# Mutating a minibinder against an acyl carrier protein

The target is an acyl carrier protein from Actinomycetes, or possibly one domain of it. Its binding site is mostly helical, with nonpolar patches bordered by acidic side chains. All structures and outcomes here are computed by structure prediction rather than measured, and real binding may differ.

Target sequence: MSETLIPTTTDHLSAVQAAVADALGIDASEAVPEATLLGELGAESIDLLDILFRLERATKVKITISDIADLLQGGIPDEEFGDENEVVNDRGLTHLESVLPQFDRSRLDEPLTAEGVLGLFTVQNLTDLLTERAQAAASA

Starting binder, 68 residues: SMFRNLIKRLLNEEMLEKMVERFGGDMDLEELLDLFDLFPGEDDPDPEFRERRRRRLREIYEEWKRRQ

Backbone model:
Amino acid sequence: MSETLIPTTTDHLSAVQAAVADALGIDASEAVPEATLLGELGAESIDLLDILFRLERATKVKITISDIADLLQGGIPDEEFGDENEVVNDRGLTHLESVLPQFDRSRLDEPLTAEGVLGLFTVQNLTDLLTERAQAAASA
Amino acid sequence: SMFRNLIKRLLNEEMLEKMVERFGGDMDLEELLDLFDLFPGEDDPDPEFRERRRRRLREIYEEWKRRQ
Repeated sequence: MSETLIPTTTDHLSAVQAAVADALGIDASEAVPEATLLGELGAESIDLLDILFRLERATKVKITISDIADLLQGGIPDEEFGDENEVVNDRGLTHLESVLPQFDRSRLDEPLTAEGVLGLFTVQNLTDLLTERAQAAASA
Repeated sequence: SMFRNLIKRLLNEEMLEKMVERFGGDMDLEELLDLFDLFPGEDDPDPEFRERRRRRLREIYEEWKRRQ
């Protein structure tokens, strides 16, 4: 383990971009902050695991898929977040607006499913989560 | 949770096989299990489900390695 922890927000973005680029076989400059991982960059679920694993090795900060899931739902019970078809309701949309700065419900042109929400997750969203987790670790 | 249920559905036999095919040449078993542990592990309502999938991953890896 030859790399040090990245101490600034700019350094966190670079770490995420590198992990994404390495996992997907693309240039780090293609992993722009606003790009969605699963949609625009074409990552599959297995690529997301690869990204998180690489990110932990580079930064010593562990992010699990459960951490992402918990961010997206915020502890709201399933029946208060969406319906039996996993379509997100108004309370769920309000929560998503609070945790995904780029999300704008007025731009939706179809019902948003849980899978669709996961498809909204961007390079910047992962960077913000890394920053939060790095800050929590430093404060401990 | 709705997202945890989605993720649980994704952690199926096909995903375990993909993990071994994709990473088995670059990771040893311990590293592959560390990768698996990035799936929902801390609040899993069915800990036996996760342990069964973890054991299955080990079996798939060992079979894959014998074929190498």

Binder helix 1 lies against target A69, L72, F81, A114 and V117, while helices 2 and 3 cover target I46, L49, F53 and I65. Each mutant is made from the current lead and compared with it, beginning with the starting binder.

## I7P+L38P

Binder I7 in helix 1 rests on target I65. Binder L38 in helix 3 contacts target L52, F53 and K62 and shares a backbone hydrogen bond with I65.

The mutant is inferior by the score and is dropped. P7 touches target I65 and S66, while P38 trades the leucine's contacts for a backbone hydrogen bond to S66. Proline has no amide hydrogen and may distort either helix.

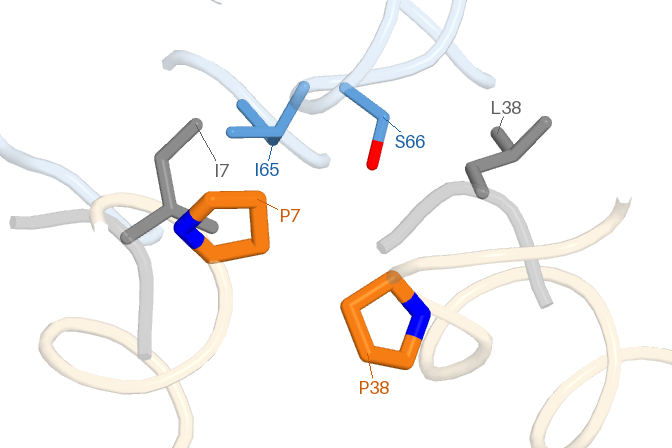
L38P and I7P near target I65 and S66, with the old binder overlaid on the new pose, old side chains gray, new ones orange and target residues blue. Here and below, any dashes link polar atoms that lie close in one sampled model; the text counts only contacts that most of the models share.

## L38T+F39V

Binder L38 covers target L52 and F53, and its helix 3 neighbor F39 covers target L49 and I65.

By the score, this pair is far inferior. T38 only grazes the target, and V39 keeps target L49 alone. Short, β-branched side chains probably cannot span this surface.

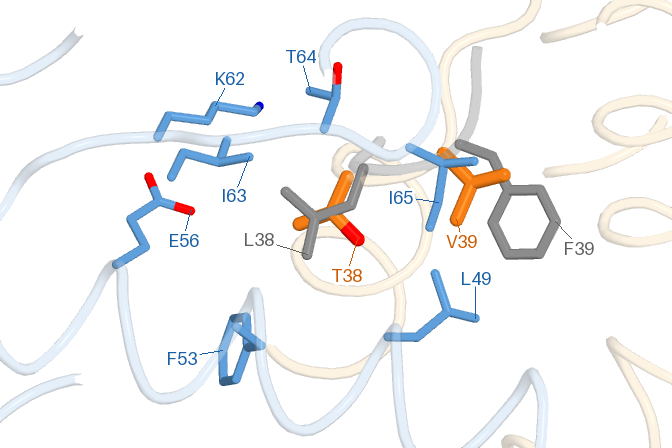
L38T and F39V with target L49, F53, E56 and K62 to I65.

## R4Q+M19Q

Binder R4 in helix 1 forms a salt bridge with target D70, and binder M19 in helix 2 touches target L49.

The result is far inferior. Neither glutamine makes much contact, and binder L38 loses target L52, K62 and its bond to I65. Removing a charge pair and a nonpolar contact together may loosen the wider interface.

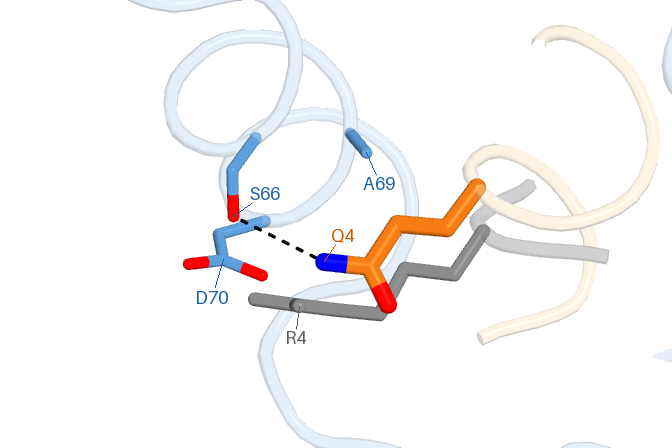
R4Q beside target S66, A69 and D70.

## L38R+E42Q

Binder L38 sits against target L52, F53 and K62, whereas the binder's loop residue E42 has no lasting contact.

This mutant is inferior to the current lead. R38 pairs with target E56 but brings a positive charge near K62, and Q42 stays free. The new salt bridge apparently does not repay the lost packing and backbone bond.

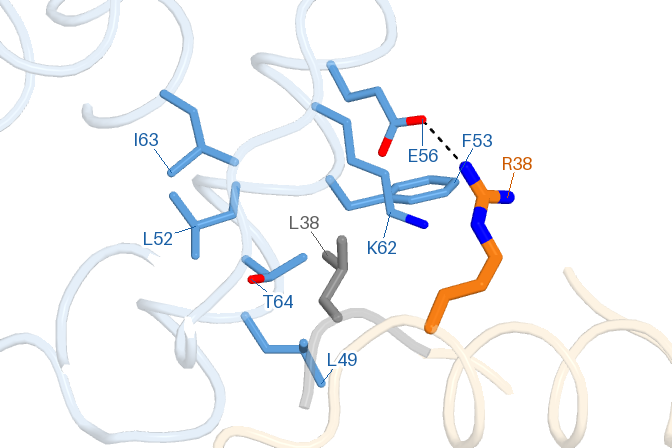
L38R among target L52, F53, E56 and K62.

## R4S+F39Y

Binder R4 pairs with target D70, and binder F39 lies on target L49 and I65.

The score rates the mutant inferior. S4 merely brushes target A69, and Y39 holds L49 but not I65. The missing salt bridge, a hydroxyl at a nonpolar site, or both could be responsible.

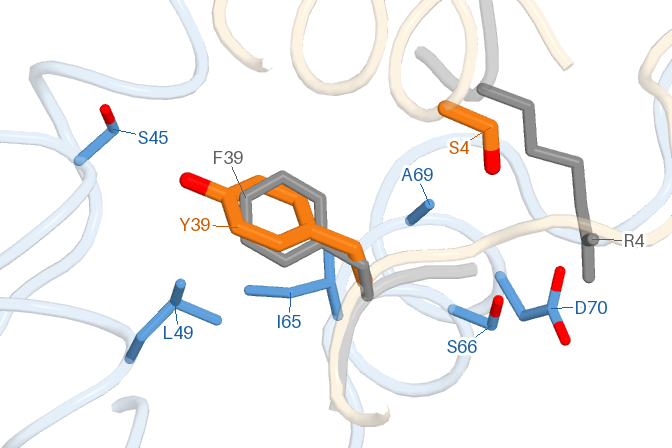
F39Y and R4S with target L49, I65, A69 and D70.

## L38E+F39I

Binder L38 and F39 together cover target L49, L52, F53, K62 and I65.

This combination is inferior by the score. E38 forms a salt bridge with target K62, touches T64 and bonds through its backbone to S66. I39 scarcely reaches target L49, which binder M19 and L35 also lose, so uncovering that leucine is a plausible cost.

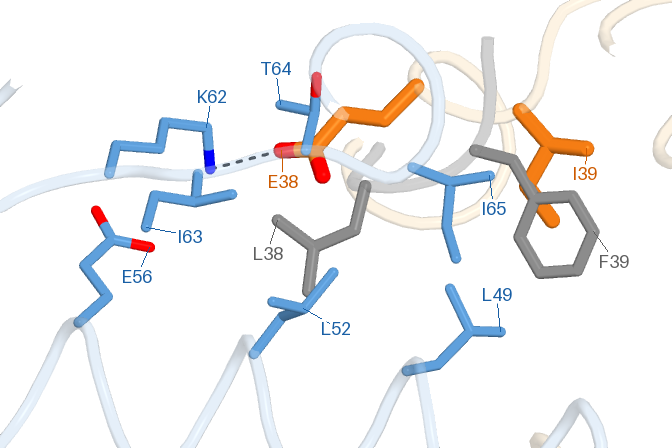
L38E and F39I near target L49, K62, T64 and I65.

## S1Q+E42H

The binder's N-terminal S1 lightly touches target Q73 and D78, while its E42 has no regular partner.

The mutant proves inferior. Q1 skims target D78 and H42 stays free, but binder M2 loses its bond to target Q73, and binder F3 loses target L72 and F81. Helix 1 may sit less well, though the mutated residues' contacts do not explain why.

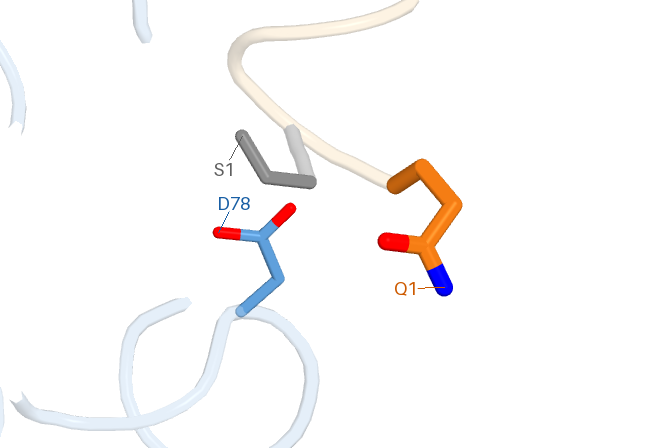
S1Q beside target D78, with the old binder overlaid on the new pose.

## R22F+L38H

Binder R22 in helix 2 forms salt bridges with target D47 and D50, touches I46 and hydrogen-bonds to the A23 backbone. Binder L38 contacts target L52, F53 and K62.

By the score, the mutant is far inferior. F22 lies on target I46 and D50 without any polar bonds. H38 keeps the backbone bond to target I65 but exchanges L52 and F53 for L49 and T64. Leaving the aspartates without their arginine probably contributes.

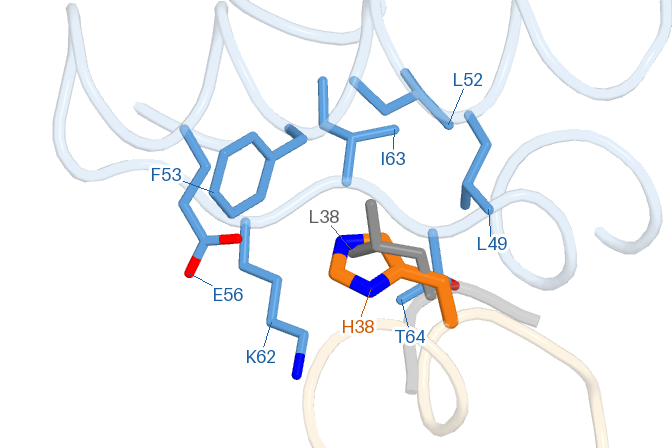
L38H with target L49, L52, F53, K62 and T64.

## M15V+R58E

Binder M15 in helix 2 touches target I46, and binder R58 in helix 4 makes no stable contact.

The pair is inferior to the current lead. V15 only grazes target S45, and E58 finds no partner. Valine seems too short here, although the charge reversal could also matter against an acidic target.

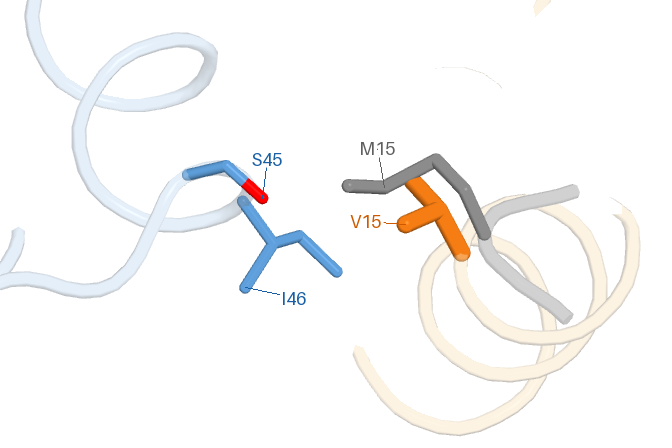
M15V near target S45 and I46.

## F23S+F39Y

Binder F23 in helix 2 rests on target I46 and D50, and binder F39 on target L49 and I65.

This mutant comes out far inferior. S23 loses contact, and Y39 keeps only target I65. Binder M19 also leaves target L49, and binder R22 loses its salt bridge to target D50. The F23 ring may brace those neighbors, but its effect is not isolated.

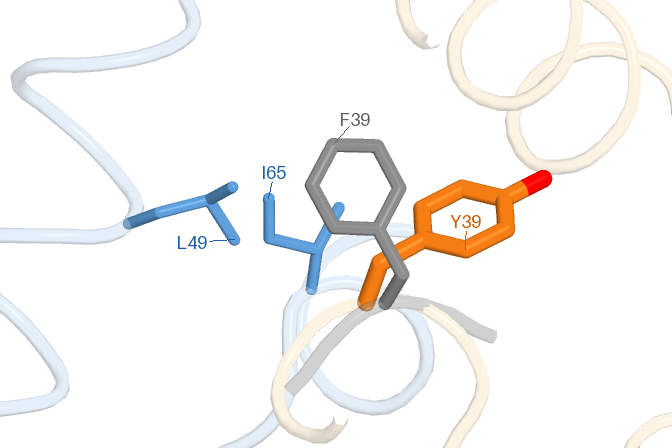
F39Y with target L49 and I65.

## F3E+N5K

In helix 1, binder F3 fills a pocket formed by target A69, L72, Q73, F81, A114 and V117. Binder N5 just reaches target D78.

The score puts the mutant down as far inferior. The pose shifts, with E3 outside the pocket, bonded to target S66 and near the like charge of D70. K5 gains a salt bridge to target E86, while binder R4 loses its own. The pocket likely disfavors a buried carboxylate.

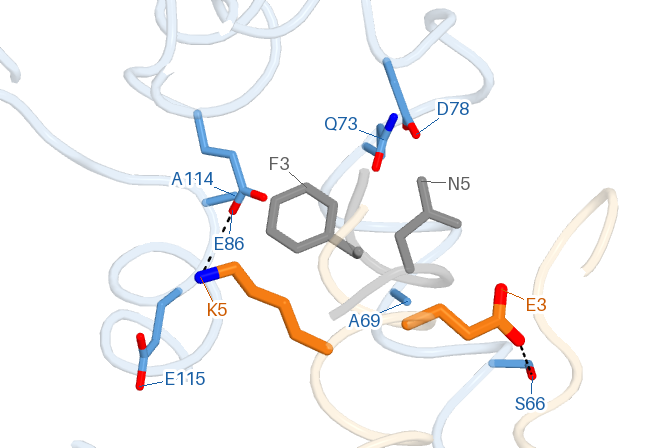
F3E and N5K among target S66, A69, Q73, D78 and E86.

## F3L+L35M

Binder F3 occupies the pocket around target L72 and V117, and binder L35 in helix 3 lies on target L49 and F53.

This mutant is superior by the score and becomes the current lead. L3 keeps every pocket contact except target F81 and adds a backbone hydrogen bond to Q73. Binder M2 gains packing against target D78 and G82, while M35 retains the old partners. Leucine may let helix 1 settle better, though either mutation could supply the gain.

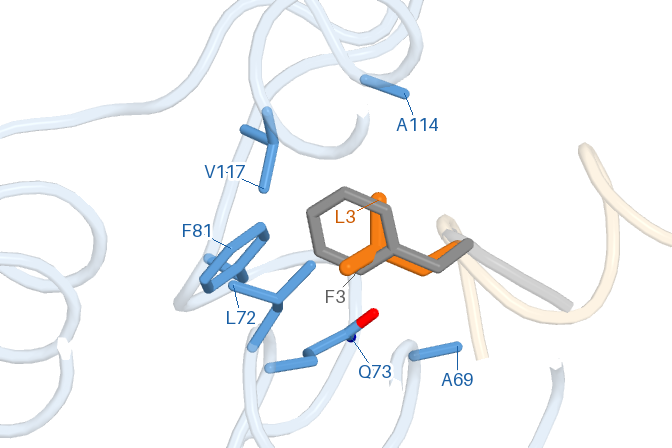
F3L with target A69, L72, Q73, F81, A114 and V117.

## R9N+R22K

Binder R9 in helix 1 pairs with target E86, and binder R22 engages target A23, I46, D47 and D50.

Against the new lead, the mutant is inferior. N9 loses contact, and K22 keeps only target I46 and D47. Lysine preserves the charge but probably cannot bridge as many partners as arginine, and the lost E86 pair may add to the cost.

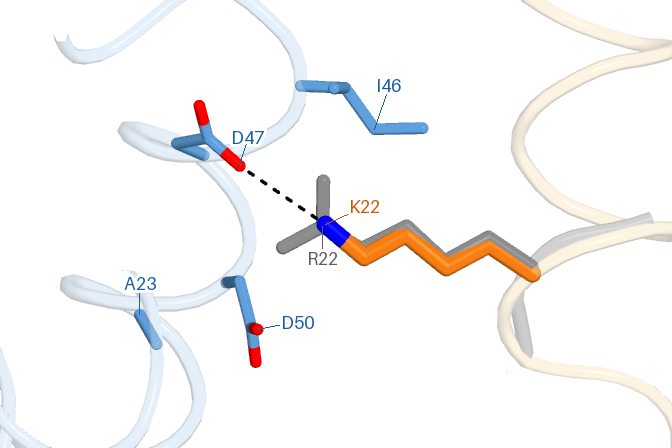
R22K with target A23, I46, D47 and D50.

## M15V+R22Y

In the current lead, binder M15 touches target S45 and I46, and binder R22 bridges target D47 and D50.

The outcome is inferior by the score. V15 makes only faint contact, and Y22 keeps target I46 alone. Shorter reach and lost salt bridges are both likely costs.

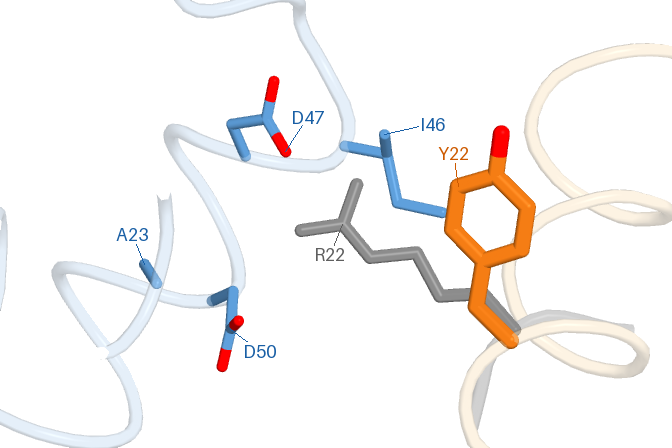
R22Y beside target A23, I46, D47 and D50.

## M2P+L38Y

Binder M2 starts helix 1, bonding through its backbone to target Q73 and D78 and packing around F81. Binder L38 lies on target L52, F53 and K62.

This pair is inferior to the current lead. P2 retains most of the packing but neither hydrogen bond, and Y38 has no lasting contact. Proline's missing amide hydrogen and a poor fit for the bulky ring may both contribute.

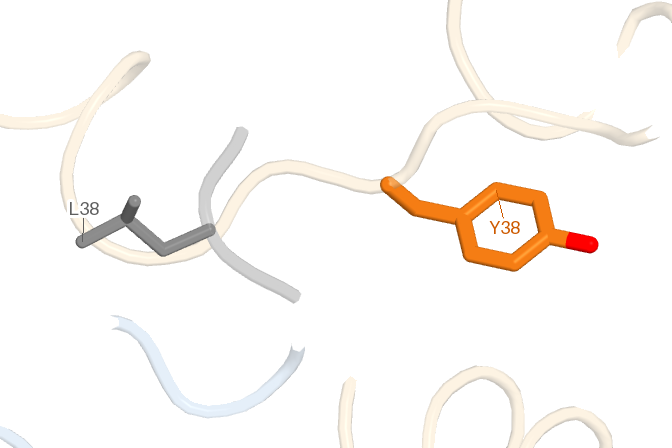
L38Y, with the old binder overlaid on the new pose and no target residue near enough to draw.

## L6K+M35Y

Binder L6 in helix 1 touches target A114 and E115, and binder M35 touches target L49 and F53.

By the score, the mutant is far inferior. K6 keeps its contacts and adds target L118. Y35 hydrogen-bonds to target E56 but gives up L49, and binder L38 loses target L52. The larger ring may disturb the packing of helix 3, although a cost from lysine cannot be excluded.

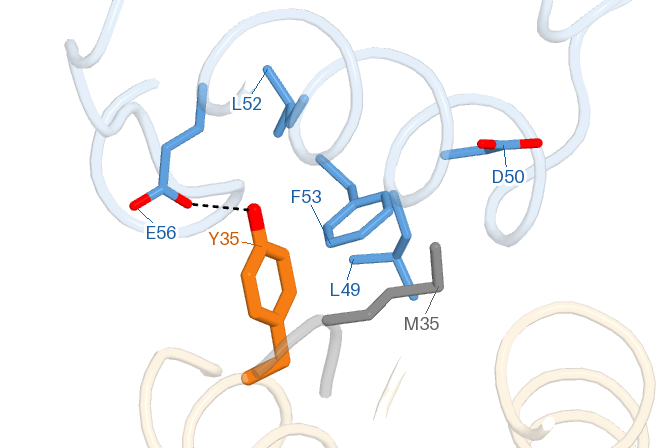
M35Y among target L49, D50, L52, F53 and E56.

## M15F+P40L

Binder M15 rests on target S45 and I46. Binder P40, in the loop after helix 3, makes a backbone hydrogen bond to target S66.

The mutant is far superior by the score, and both mutations join the current lead. F15 keeps the old contacts and extends to target L49. L40 retains the bond to target S66, while binder F39 gains a backbone bond with target I65 and binder L3 reaches target F81. The ring probably fills the nonpolar patch better, and removing proline may free the nearby backbone, but the two effects cannot be separated.

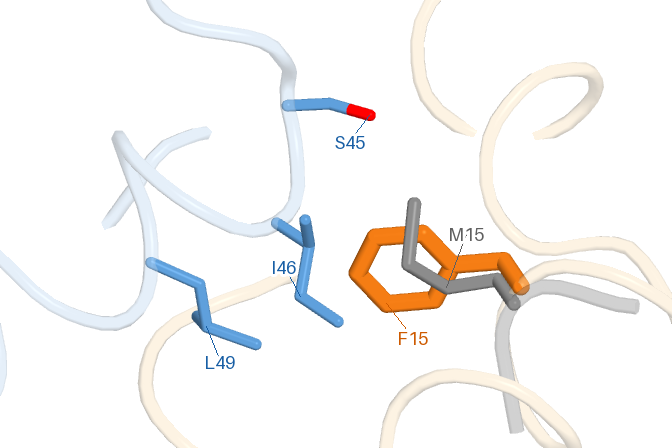
M15F with target S45, I46 and L49.

## L6Q+L38D

Binder L6 now touches target A114, E115 and L118. Binder L38 still contacts target L52, F53 and K62 and bonds to I65.

The mutant is about level by the score, so the current lead stays. Q6 keeps the same partners. D38 loses target L52, F53 and the I65 bond, and pairs with K62 despite lying near the like charge of E56. That salt bridge, with new contacts from binder K18 and M19 to target I46, may offset the losses in this background.

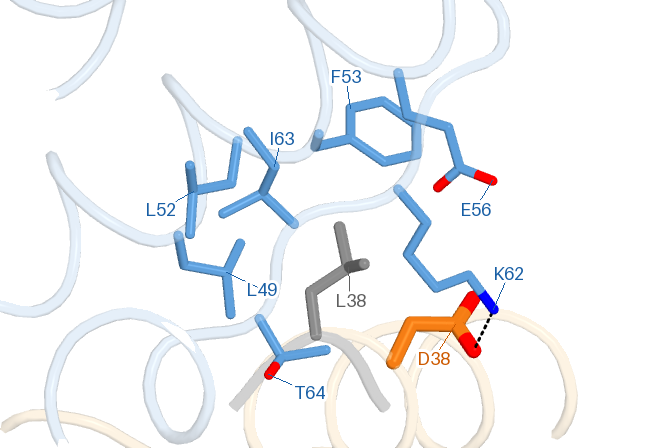
L38D near target L52, F53, E56 and K62.

## L3F+F15I

Binder L3 fills the pocket around target L72 and bonds to Q73, while binder F15 spans target S45, I46 and L49.

This mutant is far inferior by the score. F3 keeps the pocket contacts without the hydrogen bond, and I15 only brushes target S45. Binder F39 also loses its backbone bond with target I65. Like valine, isoleucine seems to lack the reach for position 15, though the reversion at position 3 may share the cost.

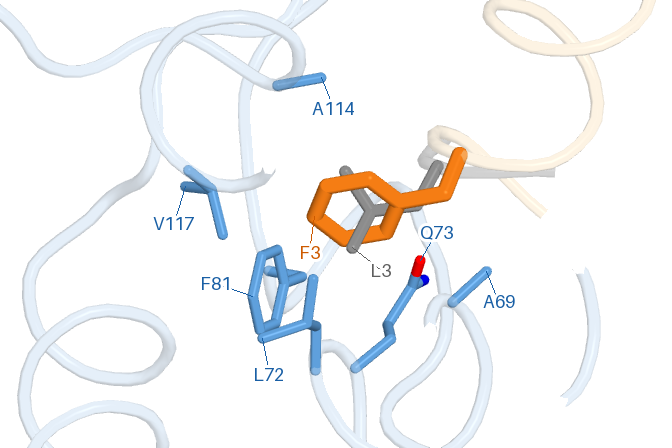
L3F with target A69, L72, Q73, F81, A114 and V117.

## The final design and what the target wants

The best design carries F3L+M15F+L35M+P40L. It is far superior to the start by the score, and its interface is predicted with confidence.

Final sequence: SMLRNLIKRLLNEEFLEKMVERFGGDMDLEELLDMFDLFLGEDDPDPEFRERRRRRLREIYEEWKRRQ

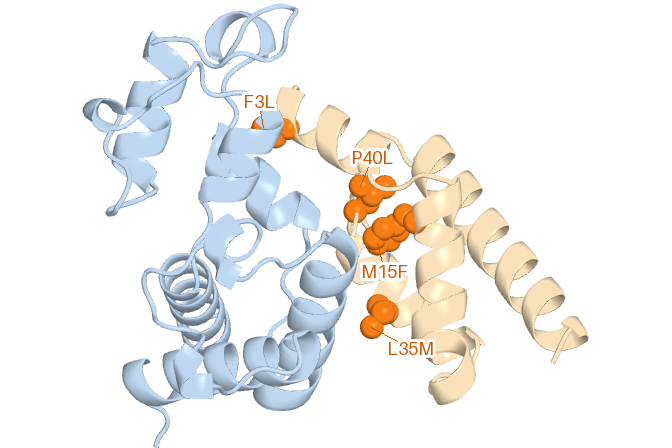
The final complex, with the target pale blue, the binder pale orange and side chains that differ from the start as orange spheres.

The predictions favor a binder that covers two nonpolar areas, although every mutation came paired with another, so single-position preferences are inferences. In helix 1, they favor leucine at position 3 in the pocket around target L72, F81 and V117, with the backbone of binder positions 2 and 3 free to bond to target Q73 and, from position 2, D78. Over target I46, L49 and F53, they favor phenylalanine at binder positions 15, 23 and 39 and flexible nonpolar side chains at 19 and 35. Backbone bonds from binder residues 38 to 40 hold target I65 and S66 between these areas.

At the edges, the predictions favor arginine at binder positions 4, 9 and 22, facing target D70, E86 and the D47/D50 pair respectively. Leucine is the best-supported choice at binder position 38, though aspartate is tolerated alongside L6Q in the final background.

The predictions disfavor proline in the interface helices, a negative charge at binder position 3, β-branched residues at 15 or 39, tyrosine at 35 or 39, and polar replacements at 19 or 23. No mutant that trades nonpolar packing for a new salt bridge is predicted to improve on its lead.